# Side-chain changes in a nanobody directed at RuvC

A site that mixes leucines, exposed backbone and charges of both signs poses an awkward chemical problem: a binder has to cover the nonpolar surface without stranding the polar groups beside it. The bacterial crossover junction endodeoxyribonuclease RuvC presented such a site to a 113-residue nanobody. All structures and outcomes here were computed rather than measured, with a model judging each predicted interface.

Target sequence: MLTLGIDPGLARIGYGVVSSDGDTVALLDYGCLETHPGTPYPDRLKYIYDSVRRLVRRYKPDAVALESLFFFRNARTVMKVSEARGVIVLAIGTCHVPAFEYTPQQVKQAVSSYGMESKKNVEIAVRQILGVEEHITPDDTADAIAIALCHTFTGAYREAVLAEETDDCSD

Starting nanobody: DVQLQASGGGSVQAGGSLRLSCVASQNIDDFNSMGWYRQVPGSQRERVALIWKDRSVYAGSVEGRFTISRDNAKNSIYLQMNNLKPEDSAVYYCRALRTRTYWGQGTQVTVSS

Backbone model:
């Protein structure tokens, strides 16, 4: 199973590609998409849309995992991030790939419950799970890999349920 | 400890072909993935092709023209580049990922109009 994890954002969008064969997980690729605040806002959104579609078409994942937006402490900041997230969700939707959402708490719990590792450093937890010795930067990329791992650990049951679902062409 | 030796670059006219080779110092089944990246001066390295198990994926700009392959017996991966364009000119790097990212030294590809 191949999972593309995406950490939504406007200036930086992390992504990670994780495979699982049921016994092991492996990191296949990762990176970060960036947009500059000096670029006109519609052009930033178009770049995000095009780039996310390109990622999905490139890796042909079995699932895309996203982080949900639940906090609204800063309404102005939440508005722009929410708009960018909407564009990311739209891009995935045009690719006809199953998408799954996880809260920040679900993601953190999934990678932190692997042992006694500190709950304050997702990057360390991700590296320990995947056996990666190098630092994963920026933090947005490490977070995206954690989102992919969250789906890998919790979505295995959900994927089995989807696999048992008959193809209901009754539309 | 892992060494990747890339070769096969050169100069070619537009529409021509080249084949890049990357030899690893160990069994390539031990890597999670291997691939080819390229870099134009002043830009970041970009992903060209990635291979793992029986799957391969390509950047949109090279799909249909480039083919990545592996030969486990020779601990090698290859990039067959057909119908080359001037915009394909770059230094091409072999990459392998396991516990860390390993890079080859790069090989220059130059495509003339």
């Amino acid at each position: 199973m191949l999972t593309l994890g995406i950490d939504p954002g406007l200036a930086r969008i992390g992504y990670g590609v994780v495979s699982s064969d049921g016994d092991t997980v492996a990191l296949l690729d990762y990176g970060c998409l960036e947009t500059h605040p000096g670029t006109p806002y519609p052009d930033r959104l178009k770049y995000i849309y095009d780039s996310v579609r390109r990622l999905v078409r490139r890796y042909k994942p079995d699932a895309v995992a996203l982080e949900s937006l639940f906090f609204f402490r800063n309404a102005r900041t939440v508005m722009k991030v929410s708009e960018a997230r909407g564009v990311i969700v739209l891009a995935i939707g045009t690719c006809h790939v199953p998408a799954f959402e996880y809260t920040p708490q679900q993601v953190k719990q999934a990678v932190s419950s692997y042992g006694m590792e500190s709950k304050k450093n997702v990057e360390i937890a991700v590296r320990q799970i995947l056996g990666v010795e190098e630092h994963i930067t920026p933090d947005d990329t490490a977070d995206a890999i954690a989102i992919a791992l969250c789906h890998t650990f919790t979505g295995a049951y959900r994927e089995a349920v989807l696999a048992e679902e008959t193809d209901d062409c009754s539309d | 400890d892992v060494q990747l030796q890339a070769s096969g670059g050169g100069s070619v006219q537009a529409g021509g072909s080249l084949r890049l080779s990357c030899v690893a110092s160990q069994n390539i089944d031990d890597f999670n993935s291997m691939g080819w990246y390229r870099q134009v001066p002043g830009s970041q390295r970009e992903r060209v092709a990635l291979i793992w198990k029986d799957r391969s994926v390509y950047a949109g700009s090279v799909e249909g023209r480039f083919t990545i392959s592996r030969d486990n017996a020779k601990n090698s991966i290859y990039l067959q580049m057909n119908n080359l364009k001037p915009e394909d000119s770059a230094v091409y790097y072999c990459r392998a990922l396991r516990t860390r990212t390993y890079w080859g030294q790069g090989t220059q590809v130059t495509v003339s109009s």

Residues are numbered sequentially along each chain, not by an antibody scheme. Each variant was made from, and compared with, the best design up to that point, called the baseline.

## L50D

Binder L50, in CDR2, lightly touched target L28, D29 and Y59. With aspartate there, the design was less likely to bind, by the model, and the change was dropped. D50 lay close to target D29, suggesting repulsion between the carboxylates.

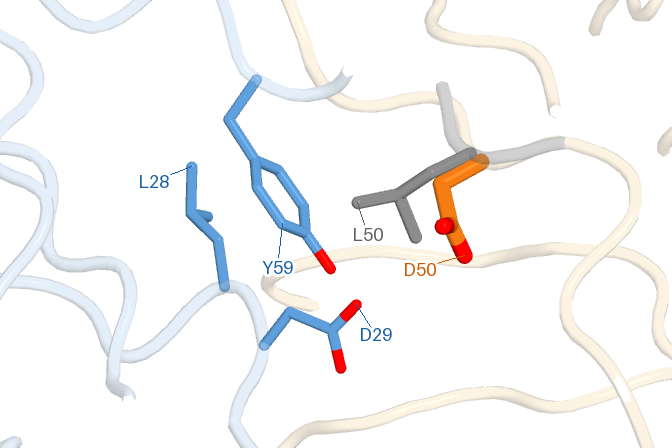
L50D, with the old side chain in gray, the new one in orange and target L28, D29 and Y59 in blue. Only one of the repeated predictions is pictured each time, with dashes for its possible hydrogen bonds; the discussion ignores those that don't recur across predictions.

## V57A

In the same loop, V57 rested against target R58 and Y59. The model found the alanine variant more likely to bind, and it became the baseline. A57 kept the same neighbours; the contacts did not explain the gain, though a smaller group may have fitted more easily.

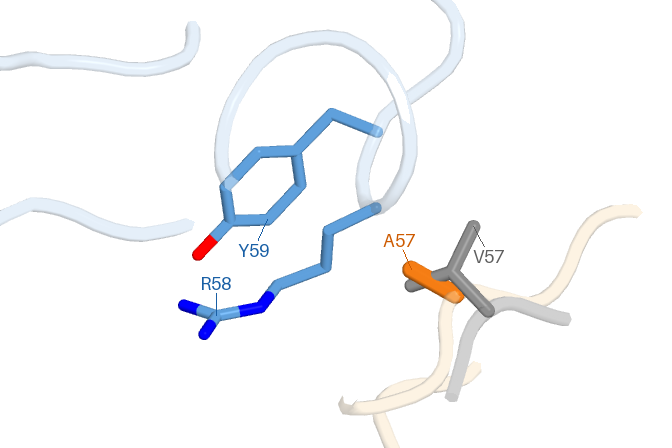
V57A beside target R58 and Y59.

## R98G

Binder R98, in CDR3, grazed target G131 and V132. Glycine made predicted binding more likely and was carried forward with V57A. G98 only brushed V132, and binder R100 no longer lay against target E134. The loop may have benefited from greater backbone freedom.

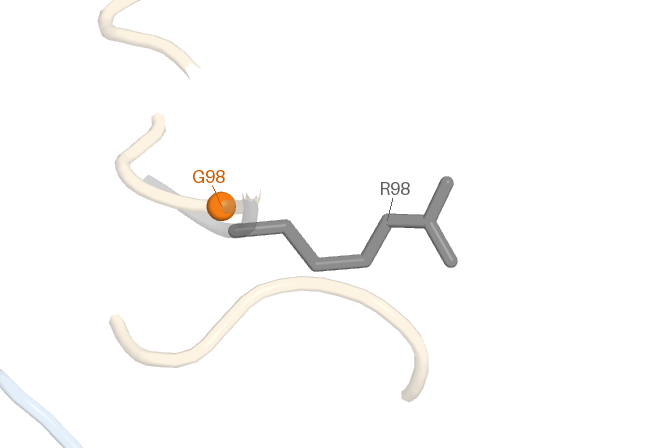
R98G, with no target residue close enough to be drawn.

## A57V/Y58P/R95H

Binder A57 lay against target R58 and Y59, binder Y58 skimmed target R58, and R95 in CDR3 formed a salt bridge with target D29. This variant was judged less likely to bind and was set aside. None of the new residues held a steady contact, and binder E63 lost its salt bridge to target K60. Proline may have distorted CDR2, but its effect was not isolated.

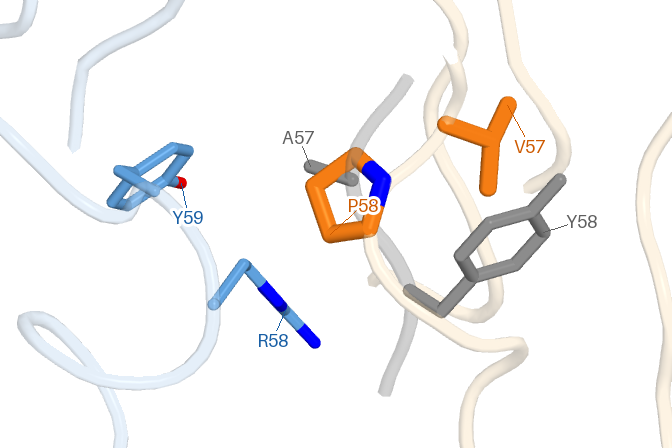
A57V and Y58P near target R58 and Y59.

## A57N/G98K/T101I

Binder A57 met target R58 and Y59, G98 brushed target V132, and T101 in CDR3 hydrogen-bonded to target E134 through both backbone and side chain. By the model, binding became far less likely, so the baseline stood. The nanobody could not be placed reliably, which left the cause unresolved.

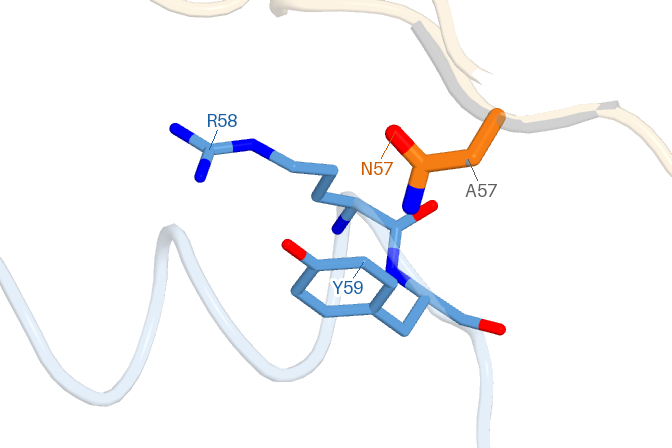
A57N near target R58 and Y59, with the variant laid onto the earlier design's pose.

## A59I

Binder A59, in CDR2, had no lasting contact with the target. Isoleucine left the predicted likelihood of binding about the same and was not kept. I59 just reached target R58, apparently too lightly to matter.

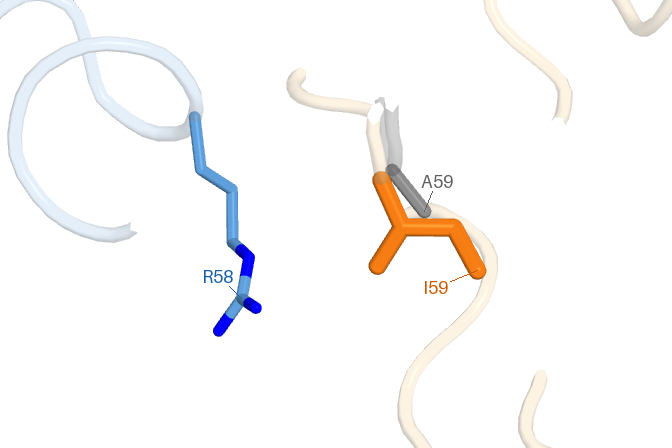
A59I beside target R58.

## T99K

In CDR3, T99 leaned on target E133 and shared a backbone-to-backbone hydrogen bond with it. The lysine variant was about as likely to bind, by the model, and the baseline was retained. K99 preserved those contacts and added a salt bridge to E133, whose benefit was perhaps offset by the cost of shedding water.

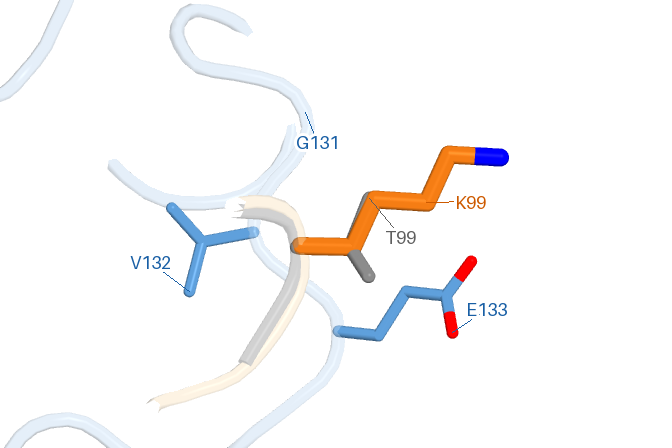
T99K with target G131, V132 and E133.

## M34L/R55K/T101I

Binder M34, in CDR1, made no steady target contact; R55, in CDR2, skimmed target L2, Y59 and K60; and T101 hydrogen-bonded to target E134. The model rated the combination less likely to bind, and it was discarded. Neither L34 nor K55 engaged the target steadily. I101 met target Y30 and kept the backbone bond to E134, but lost the side-chain bond, one plausible cost.

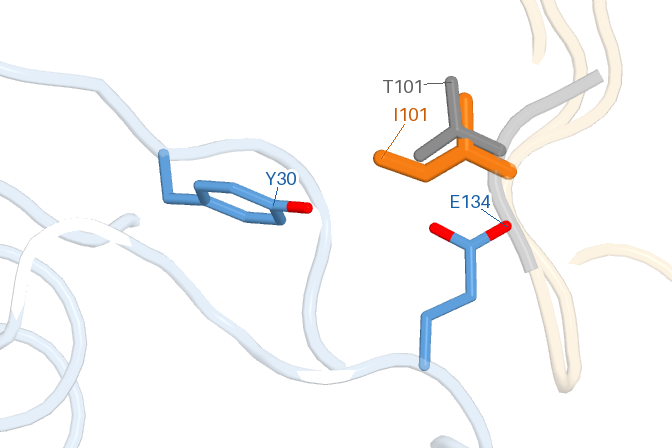
T101I with target Y30 and E134.

## L50I/T99D/T101V

Binder L50 lightly touched target L28, D29 and Y59, while T99 and T101 hydrogen-bonded to target E133 and E134, respectively. Predicted binding became less likely, and none of the changes was kept. I50 pressed against D29, D99 kept its backbone bond but placed a negative charge beside E133, and V101 retained only the backbone bond to E134. Repulsion or the missing hydroxyl at position 101 could have contributed.

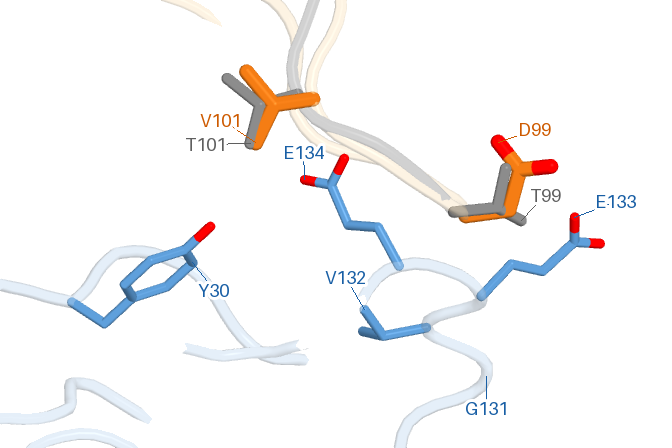
T99D and T101V with target Y30, G131, V132, E133 and E134.

## T101I

Binder T101, whose backbone and hydroxyl both bonded to target E134, was next changed alone. The variant was far less likely to bind, by the model, so threonine stayed. I101 kept the backbone bond and lay against target Y30, but this nonpolar contact apparently could not replace the hydroxyl's hydrogen bond. The change may also have burdened the earlier combinations containing it.

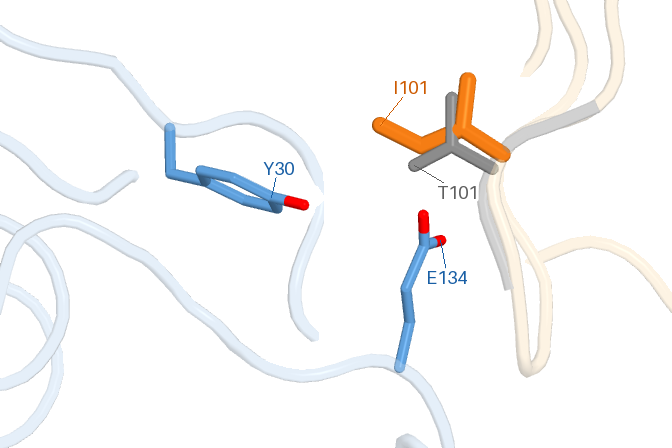
T101I beside target Y30 and E134.

## A59I/R95N/T99K

Binder A59 lacked a steady contact, R95 formed a salt bridge with target D29, and T99 lay along target E133. Together these changes made binding more likely, by the model, and all three entered the baseline. I59 settled against target R58, N95 had no steady partner, and K99 kept threonine's contacts without a salt bridge. Binder R47, in the framework, was no longer close to the like-charged target R58, which may have relieved repulsion. A59I and T99K had each been neutral alone, pointing to R95N or a joint effect, but R95N was not tested separately.

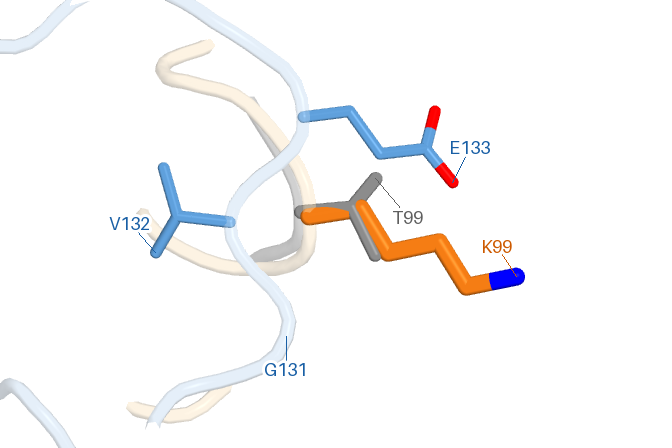
T99K alongside target G131, V132 and E133.

## L97V

Binder L97, in CDR3, nestled against target L27, L28 and Y30. Shortening it to valine made predicted binding far less likely, and leucine was retained. No dependable arrangement of the complex emerged. Valine probably lacked the reach to cover this hydrophobic patch.

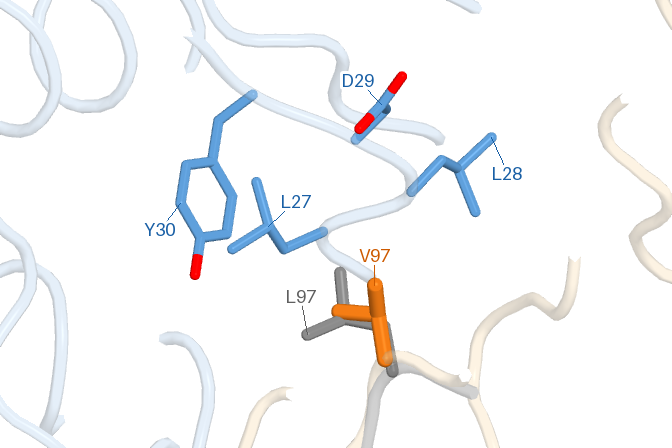
L97V with target L27, L28, D29 and Y30.

## N32V

In CDR1, N32 rested on target A26 and hydrogen-bonded to the backbone of target L27. The model judged the valine variant far less likely to bind, and it was rejected. Its position on the target was uncertain. Valine's side chain cannot form hydrogen bonds, so an anchor to the strand was plausibly lost.

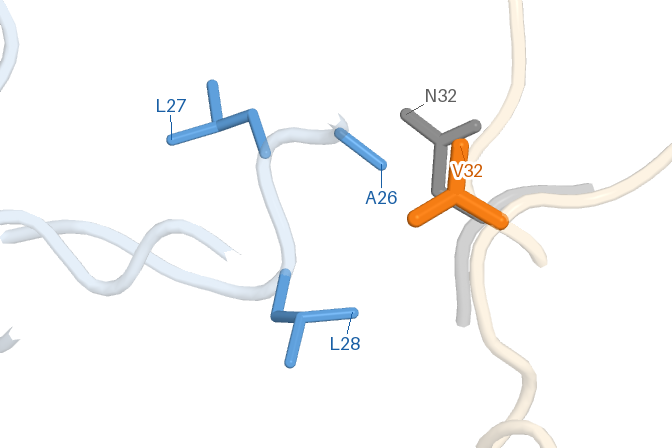
N32V with target A26, L27 and L28.

## K99R

Binder K99 lay against target E133, their backbones hydrogen-bonded. Arginine made little difference to the modelled likelihood of binding, and lysine stayed. R99 kept these contacts and added a salt bridge to E133, again suggesting that charge pairing from this position was worth little.

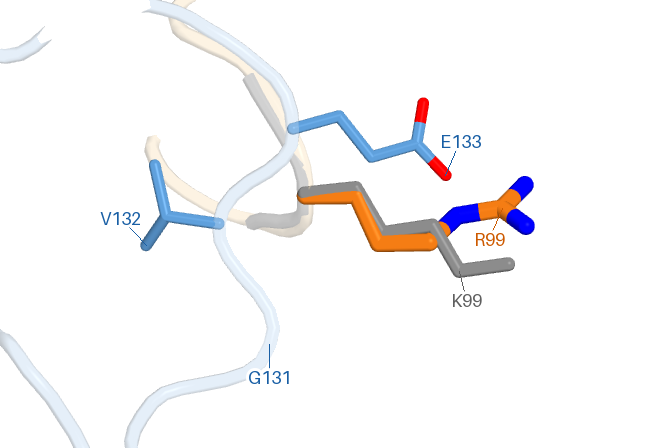
K99R with target G131, V132 and E133.

## W52Y/K99T/T101I

Binder W52, in CDR2, covered target L2 and L28, K99 adjoined target E133, and T101 now hydrogen-bonded to target Y30 as well as E134. Binding was far less likely for this variant, by the model, and the baseline held. Y52 and T99 kept their predecessors' contacts, whereas I101 merely grazed Y30 and E134. Those lost hydrogen bonds could explain the result, as with T101I alone, leaving the effect of W52Y unknown.

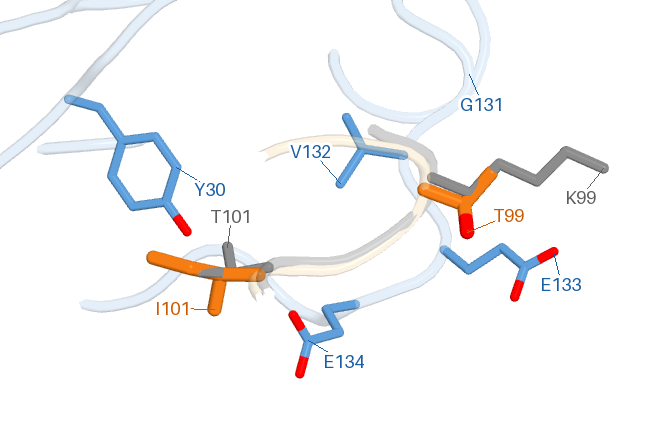
K99T and T101I with target Y30, G131, V132, E133 and E134.

## S33Y/R55K/L97I

Binder S33, in CDR1, touched target L28 and hydrogen-bonded to its backbone; R55 brushed target L2; and L97 covered target L27, L28 and Y30. The variant was predicted to be far less likely to bind and was dropped. The model found no reliable placement for it. Tyrosine may have crowded the strand, or isoleucine fitted the leucine's patch poorly, but these effects could not be separated.

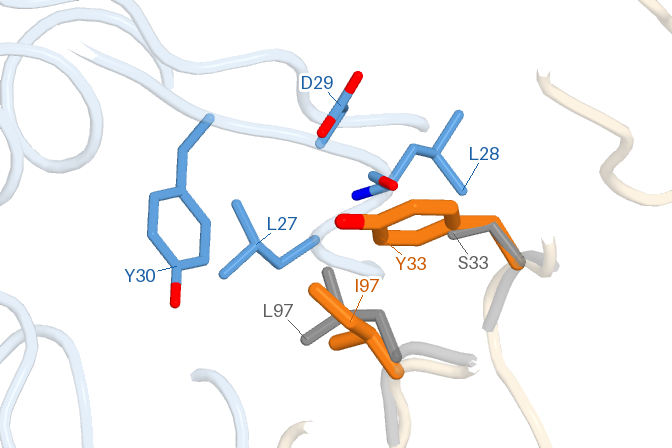
L97I and S33Y near target L27, L28, D29 and Y30, with the variant laid onto the earlier design's pose.

## L50F

In this baseline, binder L50 sat against target D29 and Y59. Phenylalanine made binding less likely, by the model, and was not adopted. F50 kept only the D29 contact, and binder I59 lost its hold on target R58. Binder R47 gained hydrogen bonds to target Y15 and Y30 but again approached R58. The larger ring may have displaced its neighbours.

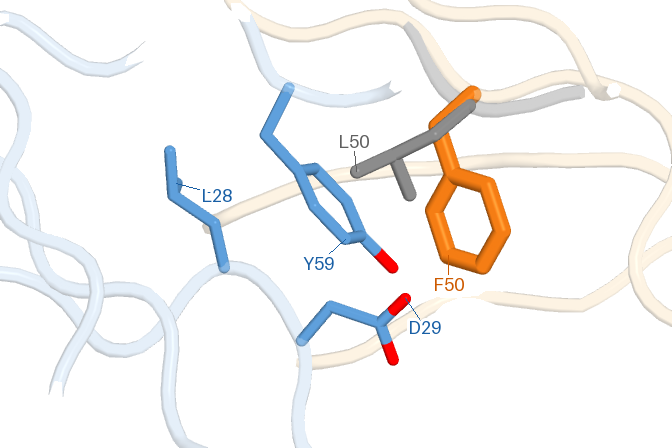
L50F with target L28, D29 and Y59.

## V57A/A59I/R95N/R98G/T99K

The best design carried these five changes. By the model it was far more likely to bind than the starting nanobody, and its interface was predicted with confidence.

Final nanobody: DVQLQASGGGSVQAGGSLRLSCVASQNIDDFNSMGWYRQVPGSQRERVALIWKDRSAYIGSVEGRFTISRDNAKNSIYLQMNNLKPEDSAVYYCNALGKRTYWGQGTQVTVSS

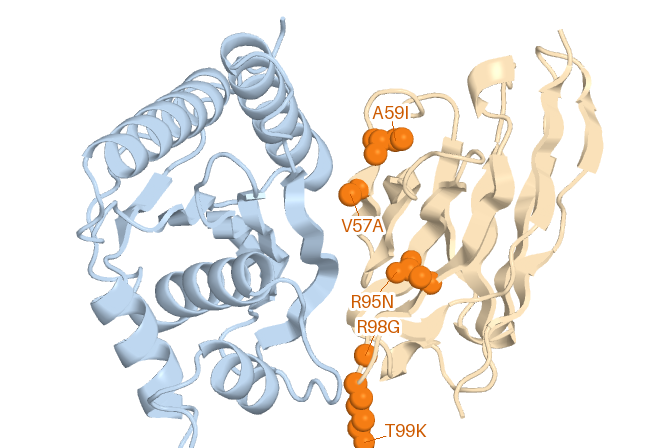
The final complex, with the target in pale blue, the binder in pale orange and the side chains that differ from the start as orange spheres.

The predictions favored a binder that gripped the target strand from A26 to Y30 and the loop at E133 and E134. The clearest preferences were for a hydrogen-bonding amide at binder N32, leucine's nonpolar reach at L97 and a hydroxyl at T101. Binder S33 and W52 also lay against target L28, while binder R47 and E63 formed salt bridges with target D29 and K60, though none of these was changed alone.

Around this core, the model preferred leucine at binder position 50, alanine at 57 and glycine at 98, with I59, N95 and K99 favored as a set. Position 99 bonded through its backbone and accepted threonine, lysine or arginine. The predictions argued against aspartate or a bulky ring at position 50, a shorter side chain at 97, and nonpolar replacements at 32 or 101, and they gave no reward for merely adding a salt bridge from position 99.